A binder at this site must cover an exposed patch of aromatic and aliphatic side chains while accommodating the carboxylates around it. The target is a response regulator from Sphingobacteriaceae, and the binder is an antibody Fv. All structures and outcomes here are computed predictions, untested by experiment.

Target sequence: MAKRILILDDDKDILYFCSIISEELGLEVETSNTTEDIVSQVQAKSPDIILLDNWMPGPGGLKSIALLKGDVRFKHIPIIFFSANNDFDKIAQNSQADVYLKKPFDVTELEQVILKQLNL

Starting design: VH: DVQLVESGGGLVQPGGSRKLSCAASGFKKNRKTTHWVRQAPEMGLEWVAYIGRSSSTKYYGDTVKGRFTISRDNPKNTLFLQMTSLRSEDTAMYYCARIAIRREDRTVTFAYWGQGTSVTVSS VL: NIMLTQSPSSLAVSAGERVTMSCKSTQSFQSFFDFKHFFAWYQQKPGQSPKLLIYWATKRASGVPDRFTGSGSGTDFTLTINSVQPEDLAVYYCHQMMLPQTFGGGTKLEIK

Structure prediction before any mutation:
């Protein structure tokens, strides 16, 4: 079975490009433009990895990470978190995400992080 | 080995409808054509639509949004473009394409393009 | 929307000459990716479908001769053909993959 990625971002360009990159890696892709009801979304979509932007409608990136990592059903799912340049060190110190990507980032860097987190 | 064949073009009156098809062969199971691009006779290339492999994600160019619908039949490896409310400015050669960004061996093998199917919208 | 402007619209050169053509975008990079990764050049010979030449602004697609070089950053991108051959007669298009995707108007290359 192909691995599944859930991509959460309210920017349609990020959703589109991350979807293309993920599909080229052989992943099945689910997308969402909100962090509203994030635990229910993850339960319904059953992702193997989550790509999450910081600036989102709903509880937002940081609170969503905390909710998922606090849930015994989902705390094992790798979360790749996008952060802005100006906030990178502070967000990294205060977040439970598995990997942090500083914007802007290289397409190759995103691919390598996804493959590493999925052991591919 | 890889072939993309568009069909379903022809002459259509303004306001009419037409469904284009793109049959793909020679691709591996998980590689699908995902784009429609058109080329008007005196204009350049214009991106029309994208559909993701899972078919849950669709995007359209501004000039066709609301009038065109992209879809696919994954078992048949066939991509579709349903066009409605056609206008004279929709007259073009329509290509299906796969624009791939593969990183295997650091090679993008290349975008695949069909030969095109012509749509003429004429009053 | 990101618009691409190519220049010149056409040019004619002798075989062996160096050719440079330009593509300028109305916007530079967005915050999530380096824009060059979503920028490509295509060659369309008469009567043929487009063929990918350069992807990620600078990388040659498989089978593309070394004389083709892509460069640029920000809003300014360039395709260079270092020693034009007769078979390079074509229209060249730049392409950006941000949504909505757009193509440049093309540069027609003729060989004298």
């Amino acid at each position: 079975m192909a691995k599944r990625i859930l991509i959460l971002d309210d920017d349609k360009d990020i959703l589109y490009f991350c979807s293309i990159i993920s599909e080229e890696l052989g992943l099945e892709v689910e997308t969402s433009n909100t962090t509203e009801d994030i635990v229910s979304q993850v339960q319904a979509k059953s992702p193997d990895i989550i790509l999450l932007d910081n600036w989102m409608p709903g509880p937002g990136g940081l609170k969503s990470i905390a909710l998922l990592k606090g849930d015994v059903r989902f705390k094992h799912i790798p979360i790749i978190f996008f952060s802005a340049n100006n906030d990178f060190d502070k967000i990294a110190q205060n977040s439970q995400a598995d990997v942090y990507l500083k914007k802007p980032f290289d397409v190759t860097e995103l691919e390598q992080v996804i493959l590493k987190q999925l052991n591919l | 080995d890889v072939q993309l064949v568009e069909s379903g073009g022809g002459l259509v009156q303004p306001g009419g409808s037409r469904k284009l098809s793109c049959a793909a062969s020679g691709f591996k199971k998980n590689r699908k054509t995902t784009h429609w691009v058109r080329q008007a006779p005196e204009m350049g290339l214009e991106w029309v639509a994208y559909i993701g492999r899972s078919s849950s994600t669709k995007y359209y160019g501004d000039t066709v949004k609301g009038r065109f619908t992209i879809s696919r039949d994954n078992p048949k490896n066939t991509l579709f473009l349903q066009m409605t409310s056609l206008r004279s400015e929709d007259t073009a050669m329509y290509y299906c394409a796969r624009i791939a960004i593969r990183r295997e061996d650091r090679t993008v093998t290349f975008a695949y393009w069909g030969q095109g199917t012509s749509v003429t919208v004429s009053s | 929307n990101i618009m691409l402007t190519q220049s010149p619209s056409s040019l004619a050169v002798s075989a062996g000459e160096r050719v440079t053509m330009s593509c300028k975008s109305t916007q530079s990079f967005q915050s999530f990716f380096d824009f060059k990764h979503f920028f490509a050049w295509y060659q369309q010979k008469p009567g043929q479908s487009p063929k990918l030449l350069i992807y990620w602004a600078t990388k040659r697609a498989s089978g593309v001769p070394d004389r083709f070089t892509g460069s640029g950053s920000g809003t300014d991108f360039t395709l260079t053909i270092n020693s034009v051959q007769p078979e390079d007669l074509a229209v060249y298009y730049c392409h950006q993959m941000m949504l909505p995707q757009t193509f440049g108007g093309g540069t027609k290359l003729e060989i004298k």

Numbering is sequential along each chain, and residues without a chain label are the target's. Each mutant is made from and compared with the baseline, the best design so far; its swaps carry forward only where stated.

Assuming the binder acquires heavy-chain Tyr50 to Ser and light-chain Phe32 to Met, the complex is predicted to be less stable. Serine loses the ring's contact with Ile20 and only grazes Tyr16. Methionine keeps the backbone hydrogen bond to Phe105 but leaves Phe17, so poorer coverage of the aromatic patch may be responsible.

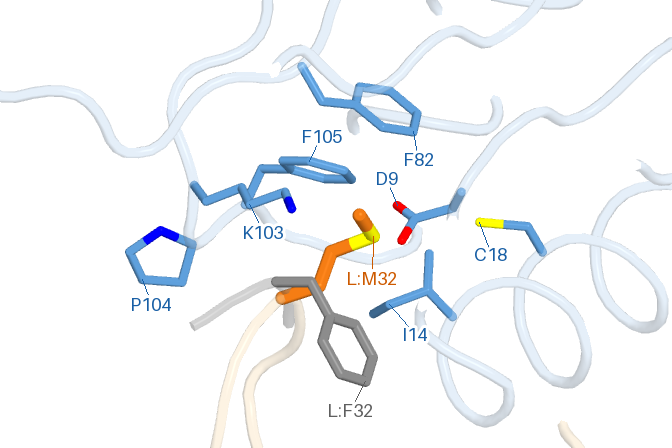
Light-chain Phe32 to Met, with the old side chain gray, the new one orange, and target residues including Ile14, Phe82 and Phe105 blue. Dashes in these pictures mark polar contacts in a single prediction; the text counts only contacts that most of the models share.

For heavy-chain Arg31 to Asn with light-chain Phe33 to Leu, the prediction is improved binding. The heavy-chain position makes no lasting contact either way, and leucine retains only Val107 from the ring's broad hydrophobic footprint. Heavy-chain Thr33 gains a hydrogen bond to Glu23, but the contacts do not clearly explain the improvement. This mutant becomes the baseline.

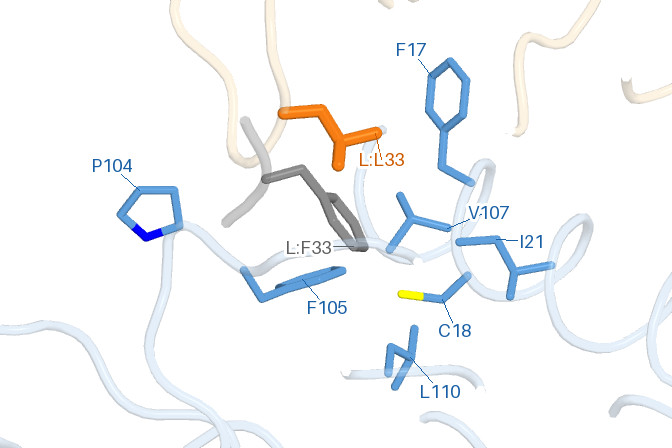
Light-chain Phe33 to Leu, near target Phe17, Phe105 and Val107.

Provided heavy-chain Tyr50 to Gly and light-chain Leu99 to Ile are present, the binder's hold is expected to loosen. Glycine removes the ring lying against Tyr16, a plausible cost. Isoleucine still meets Tyr16, but its backbone hydrogen bond moves from Asp13 to Lys12.

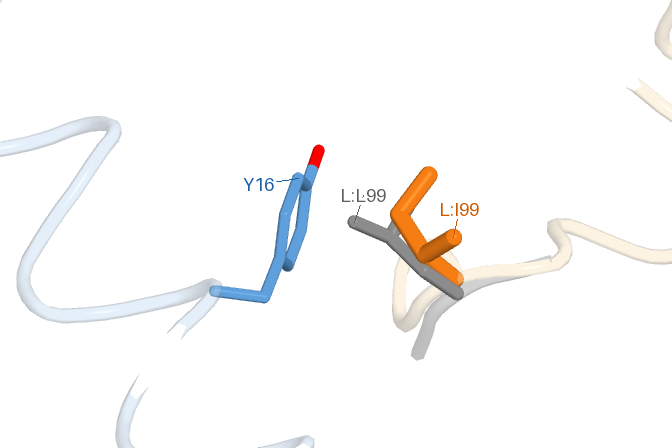
Light-chain Leu99 to Ile beside target Tyr16, with the old binder overlaid on the new pose.

With heavy-chain Arg106 to Gly and light-chain Phe32 to Asn, the modelled complex is far less stable. Glycine forfeits a salt bridge to Glu111 and packing against Val107, while asparagine loses Phe17 and the backbone bond to Phe105. Both swaps probably weaken the same end of the interface.

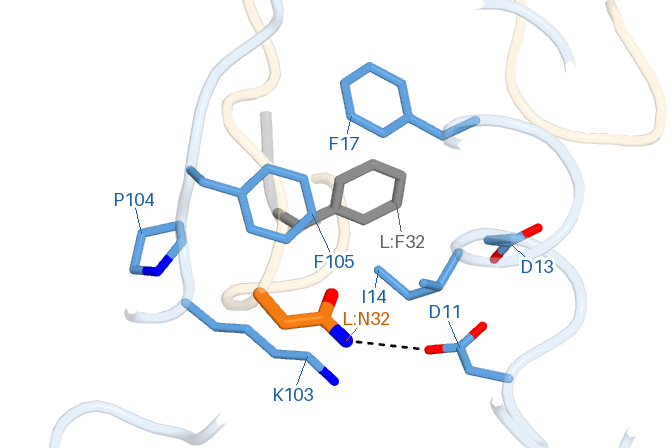
Light-chain Phe32 to Asn, near target Ile14, Phe17 and Lys103.

Heavy-chain Tyr50 to Ser with light-chain Phe32 to Leu gives greatly impaired predicted binding. Serine no longer reaches Tyr16, which also loses its hydrogen bond to heavy-chain His35. Leucine gives up Phe17 and the Phe105 backbone bond, suggesting that hydrophobicity alone does not preserve these contacts.

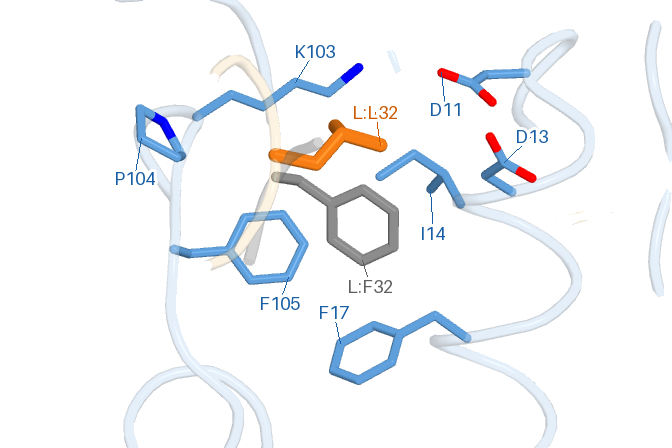
Light-chain Phe32 to Leu, near target Ile14, Lys103 and Phe105.

Given heavy-chain Ser56 to Lys, heavy-chain Ile101 to Asp and light-chain Ser31 to Asp, the predicted hold loosens sharply. The serines only brush the target, whereas the isoleucine rests against Glu24. An aspartate there might repel that glutamate, but the mutant cannot be placed reliably, so its contacts are unknown.

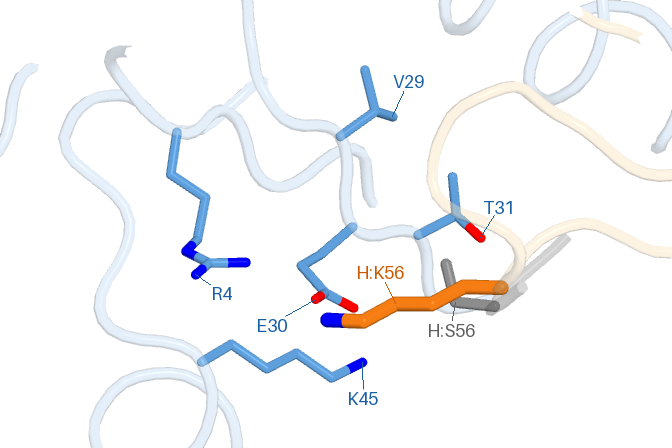
Heavy-chain Ser56 to Lys, overlaid on the earlier pose near target Val29, Glu30 and Thr31.

Assuming heavy-chain Tyr50 to Asn and light-chain Leu99 to Ile, the complex is expected to be much less stable. Isoleucine keeps Tyr16 and the backbone bond to Asp13 but loses Lys12. Asparagine scarcely reaches Tyr16, and heavy-chain His35 disengages from it, again suggesting that this target ring needs enclosing.

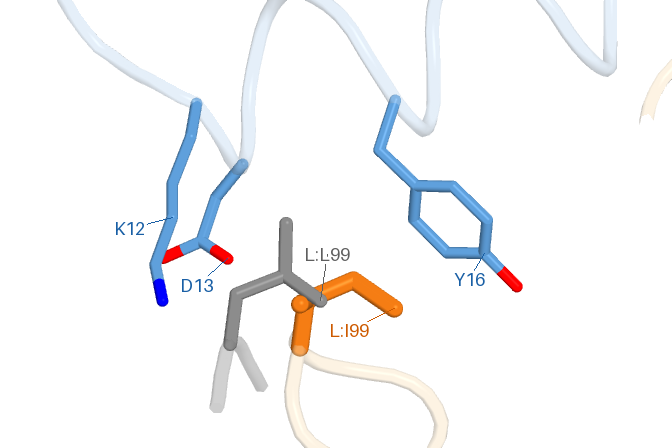
Light-chain Leu99 to Ile, near target Lys12, Asp13 and Tyr16.

The computed result for heavy-chain Ile99 to Val and light-chain Asp34 to Phe is improved binding. Valine preserves the contact with Ile20, and phenylalanine reaches Pro104, where aspartate had no steady partner. The added nonpolar contact may help, although neither swap is tested alone. Both enter the baseline.

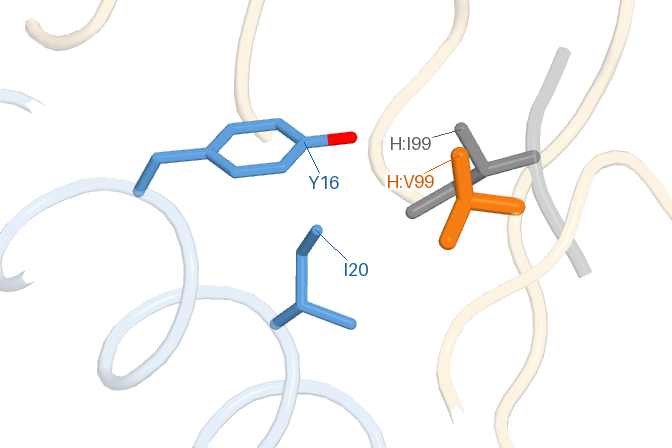
Heavy-chain Ile99 to Val, beside target Tyr16 and Ile20.

Provided heavy-chain Thr33 to Ala and light-chain Met97 to Gln are present, the modelled hold loosens. Alanine loses threonine's packing against Ile20 and its hydrogen bonds to Glu23. Glutamine engages Phe17 more fully than methionine does, apparently without compensating.

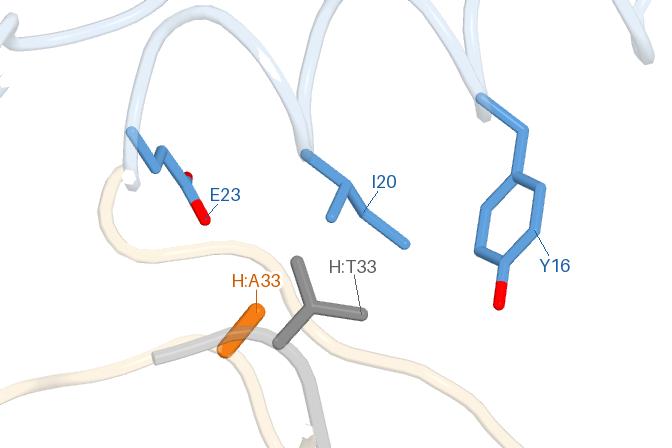
Heavy-chain Thr33 to Ala, near target Tyr16, Ile20 and Glu23.

If the binder acquires heavy-chain Tyr50 to Asp, light-chain Leu33 to Met and light-chain Met98 to Asn, predicted stability falls. Locally, aspartate hydrogen-bonds to Tyr16, methionine gains a backbone bond to Phe105, and asparagine adds Phe17. However, the pose shifts, and hydrogen bonds lost from heavy-chain Lys29 to Glu24 and heavy-chain His35 to Tyr16 may offset these gains.

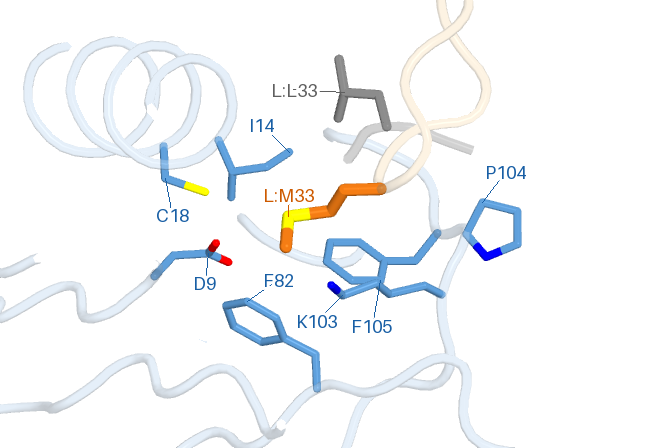
Light-chain Leu33 to Met near target Ile14, Phe82 and Phe105, with the old binder overlaid on the new pose.

For heavy-chain Thr57 to Leu, light-chain Phe32 to Ser and light-chain Phe38 to Gly, the prediction is improved binding. Both rings vanish from Phe17, and serine only skims Pro104, but leucine settles against Leu15 and Thr31. In a shifted pose, heavy-chain Ser54 hydrogen-bonds to Glu23 and heavy-chain Tyr50 reaches Ile20. The light-chain rings thus seem dispensable in this arrangement, which becomes the baseline.

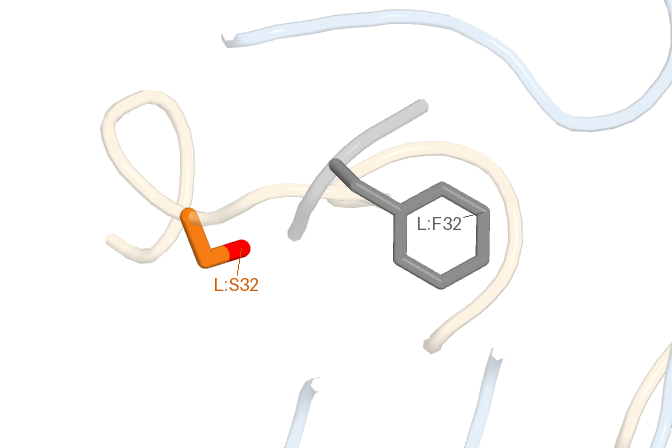
Light-chain Phe32 to Ser, with the old binder overlaid on the new pose and no target residue close enough to draw.

Given heavy-chain Thr33 to Pro, light-chain Leu33 to Arg and light-chain Met97 to Asp, the hold is expected to loosen. Proline adds little contact, and aspartate puts a charge against Phe17. Arginine trades packing with Ile14, Cys18 and Phe105 for a salt bridge to Asp11, and the pose moves. Charges probably suit this nonpolar patch poorly.

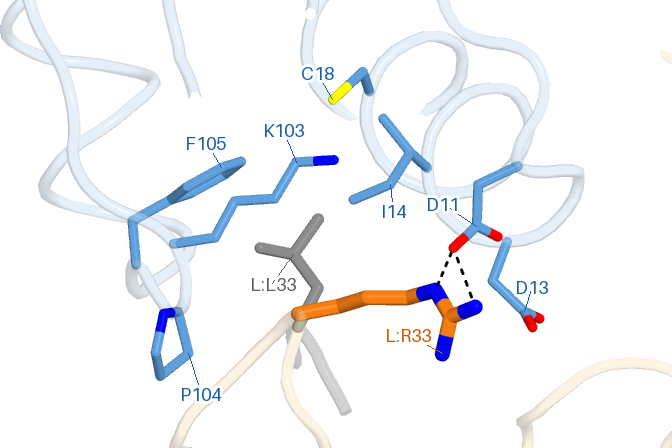
Light-chain Leu33 to Arg, near target Asp11, Ile14 and Phe105.

Assuming heavy-chain Ala100 to Val, light-chain Met98 to Thr and light-chain Leu99 to Gln, the computed complex is far less stable. Valine finds no steady partner, threonine loses Phe17, and glutamine loses Tyr16. Reduced aromatic coverage may contribute, as may a pose shift that breaks the bonds between heavy-chain Ser54 and Glu23.

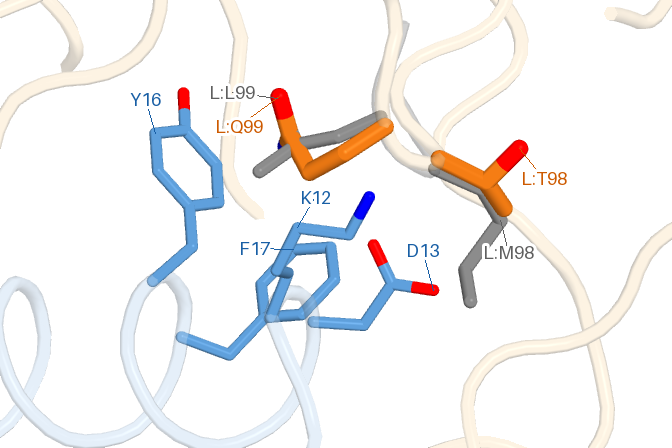
Light-chain Leu99 to Gln and light-chain Met98 to Thr, near target Asp13, Tyr16 and Phe17.

Heavy-chain Arg53 to Tyr with heavy-chain Val108 to Ile gives improved predicted binding. Tyrosine keeps the packing and backbone bond at Glu23 while surrendering salt bridges to Glu23 and Glu24, which therefore appear unnecessary at this position. Isoleucine meets Phe17 and Ile20 as valine does, perhaps filling the space better. Both swaps join the baseline.

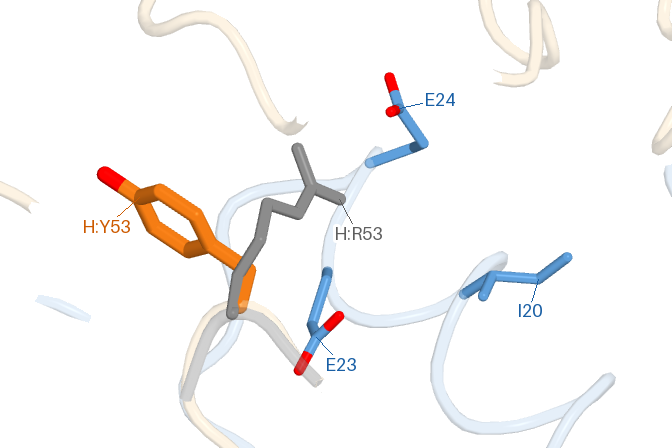
Heavy-chain Arg53 to Tyr, near target Ile20, Glu23 and Glu24.

Provided heavy-chain Arg106 to Phe and light-chain Leu99 to Asn are present, the predicted hold loosens greatly. Phenylalanine retains Val107 but cannot form the salt bridge to Glu111. Asparagine adds a hydrogen bond to Asp13 while abandoning Lys12 and Tyr16, likely a poor exchange.

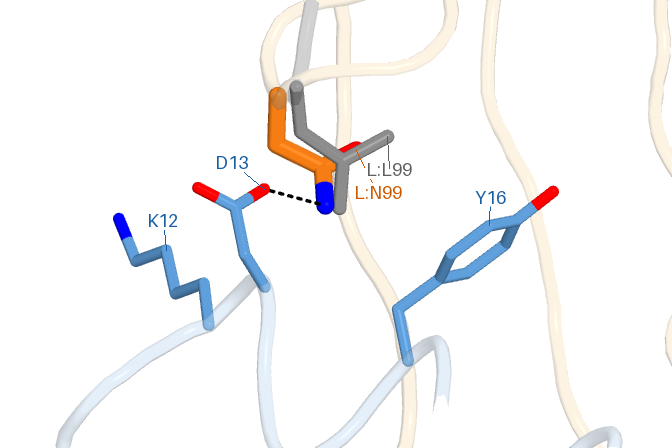
Light-chain Leu99 to Asn, near target Lys12, Asp13 and Tyr16.

With heavy-chain Tyr53 to Trp and heavy-chain Ser55 to Tyr, the modelled complex is less stable. Tryptophan keeps only the backbone bond to Glu23, and the new tyrosine loses serine's contacts with Glu23 and Val29. The added bulk may keep this loop from seating.

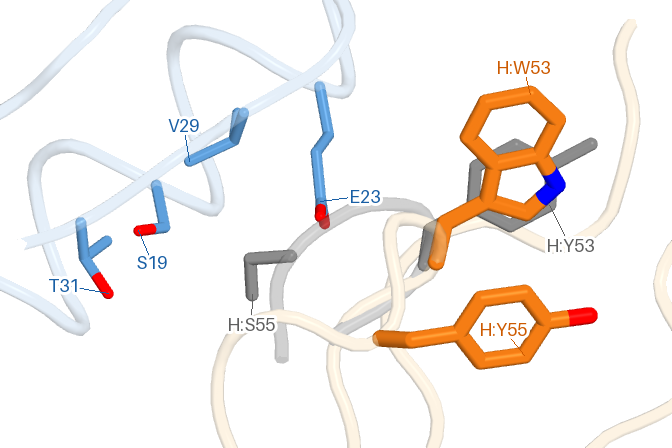
Heavy-chain Ser55 to Tyr and heavy-chain Tyr53 to Trp, near target Ser19, Glu23 and Val29.

The computed result for heavy-chain Gly52 to Asn and heavy-chain Ser54 to Asp is severely impaired binding. Asparagine, like glycine, only grazes Glu23. Aspartate loses serine's hydrogen bonds to Glu23 and Val29 and sets a negative charge beside Glu23, making repulsion a likely contributor.

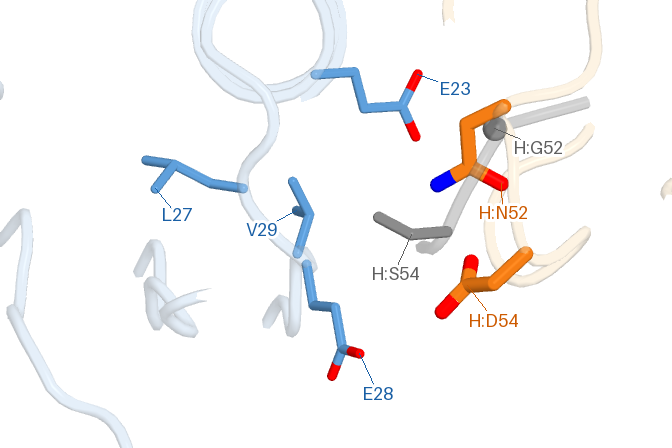
Heavy-chain Ser54 to Asp and heavy-chain Gly52 to Asn, near target Glu23, Glu28 and Val29.

The best design is the baseline completed by heavy-chain Arg53 to Tyr and heavy-chain Val108 to Ile. It is predicted to bind far better than the start, with a confidently modelled interface.

Final design: VH: DVQLVESGGGLVQPGGSRKLSCAASGFKKNNKTTHWVRQAPEMGLEWVAYIGYSSSLKYYGDTVKGRFTISRDNPKNTLFLQMTSLRSEDTAMYYCARVAIRREDRTITFAYWGQGTSVTVSS VL: NIMLTQSPSSLAVSAGERVTMSCKSTQSFQSSLFFKHGFAWYQQKPGQSPKLLIYWATKRASGVPDRFTGSGSGTDFTLTINSVQPEDLAVYYCHQMMLPQTFGGGTKLEIK

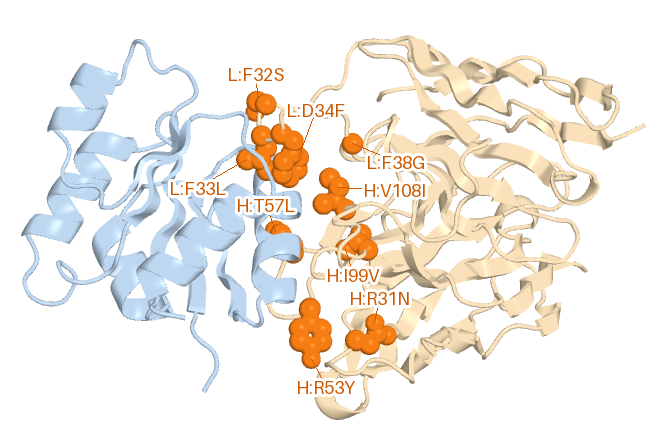
The final complex, with the target pale blue, the binder pale orange, and side chains that differ from the start as orange spheres.

Because the swaps come in groups, preferences at single positions remain inferences. The predictions favor enclosing target Tyr16 with an aromatic heavy-chain Tyr50 and an aliphatic light-chain Leu99, supported by hydrogen bonds from heavy-chain His35 and light-chain Gln101. They favor nonpolar cover for Phe17 and its surroundings, supplied by heavy-chain Ile108 and light-chain Leu33, Phe34, Met97 and Met98, with heavy-chain Leu57 extending the packing to target Leu15.

At the acidic rim, they favor small, neutral heavy-chain Ser54 and Ser55 for hydrogen bonding to target Glu23, and retain salt bridges from heavy-chain Arg98 to Glu24 and heavy-chain Arg106 to Glu111. They disfavor carboxylates near Glu23 or Glu24, extra bulk at those serines, charges on the hydrophobic patch, and swaps that uncover Tyr16.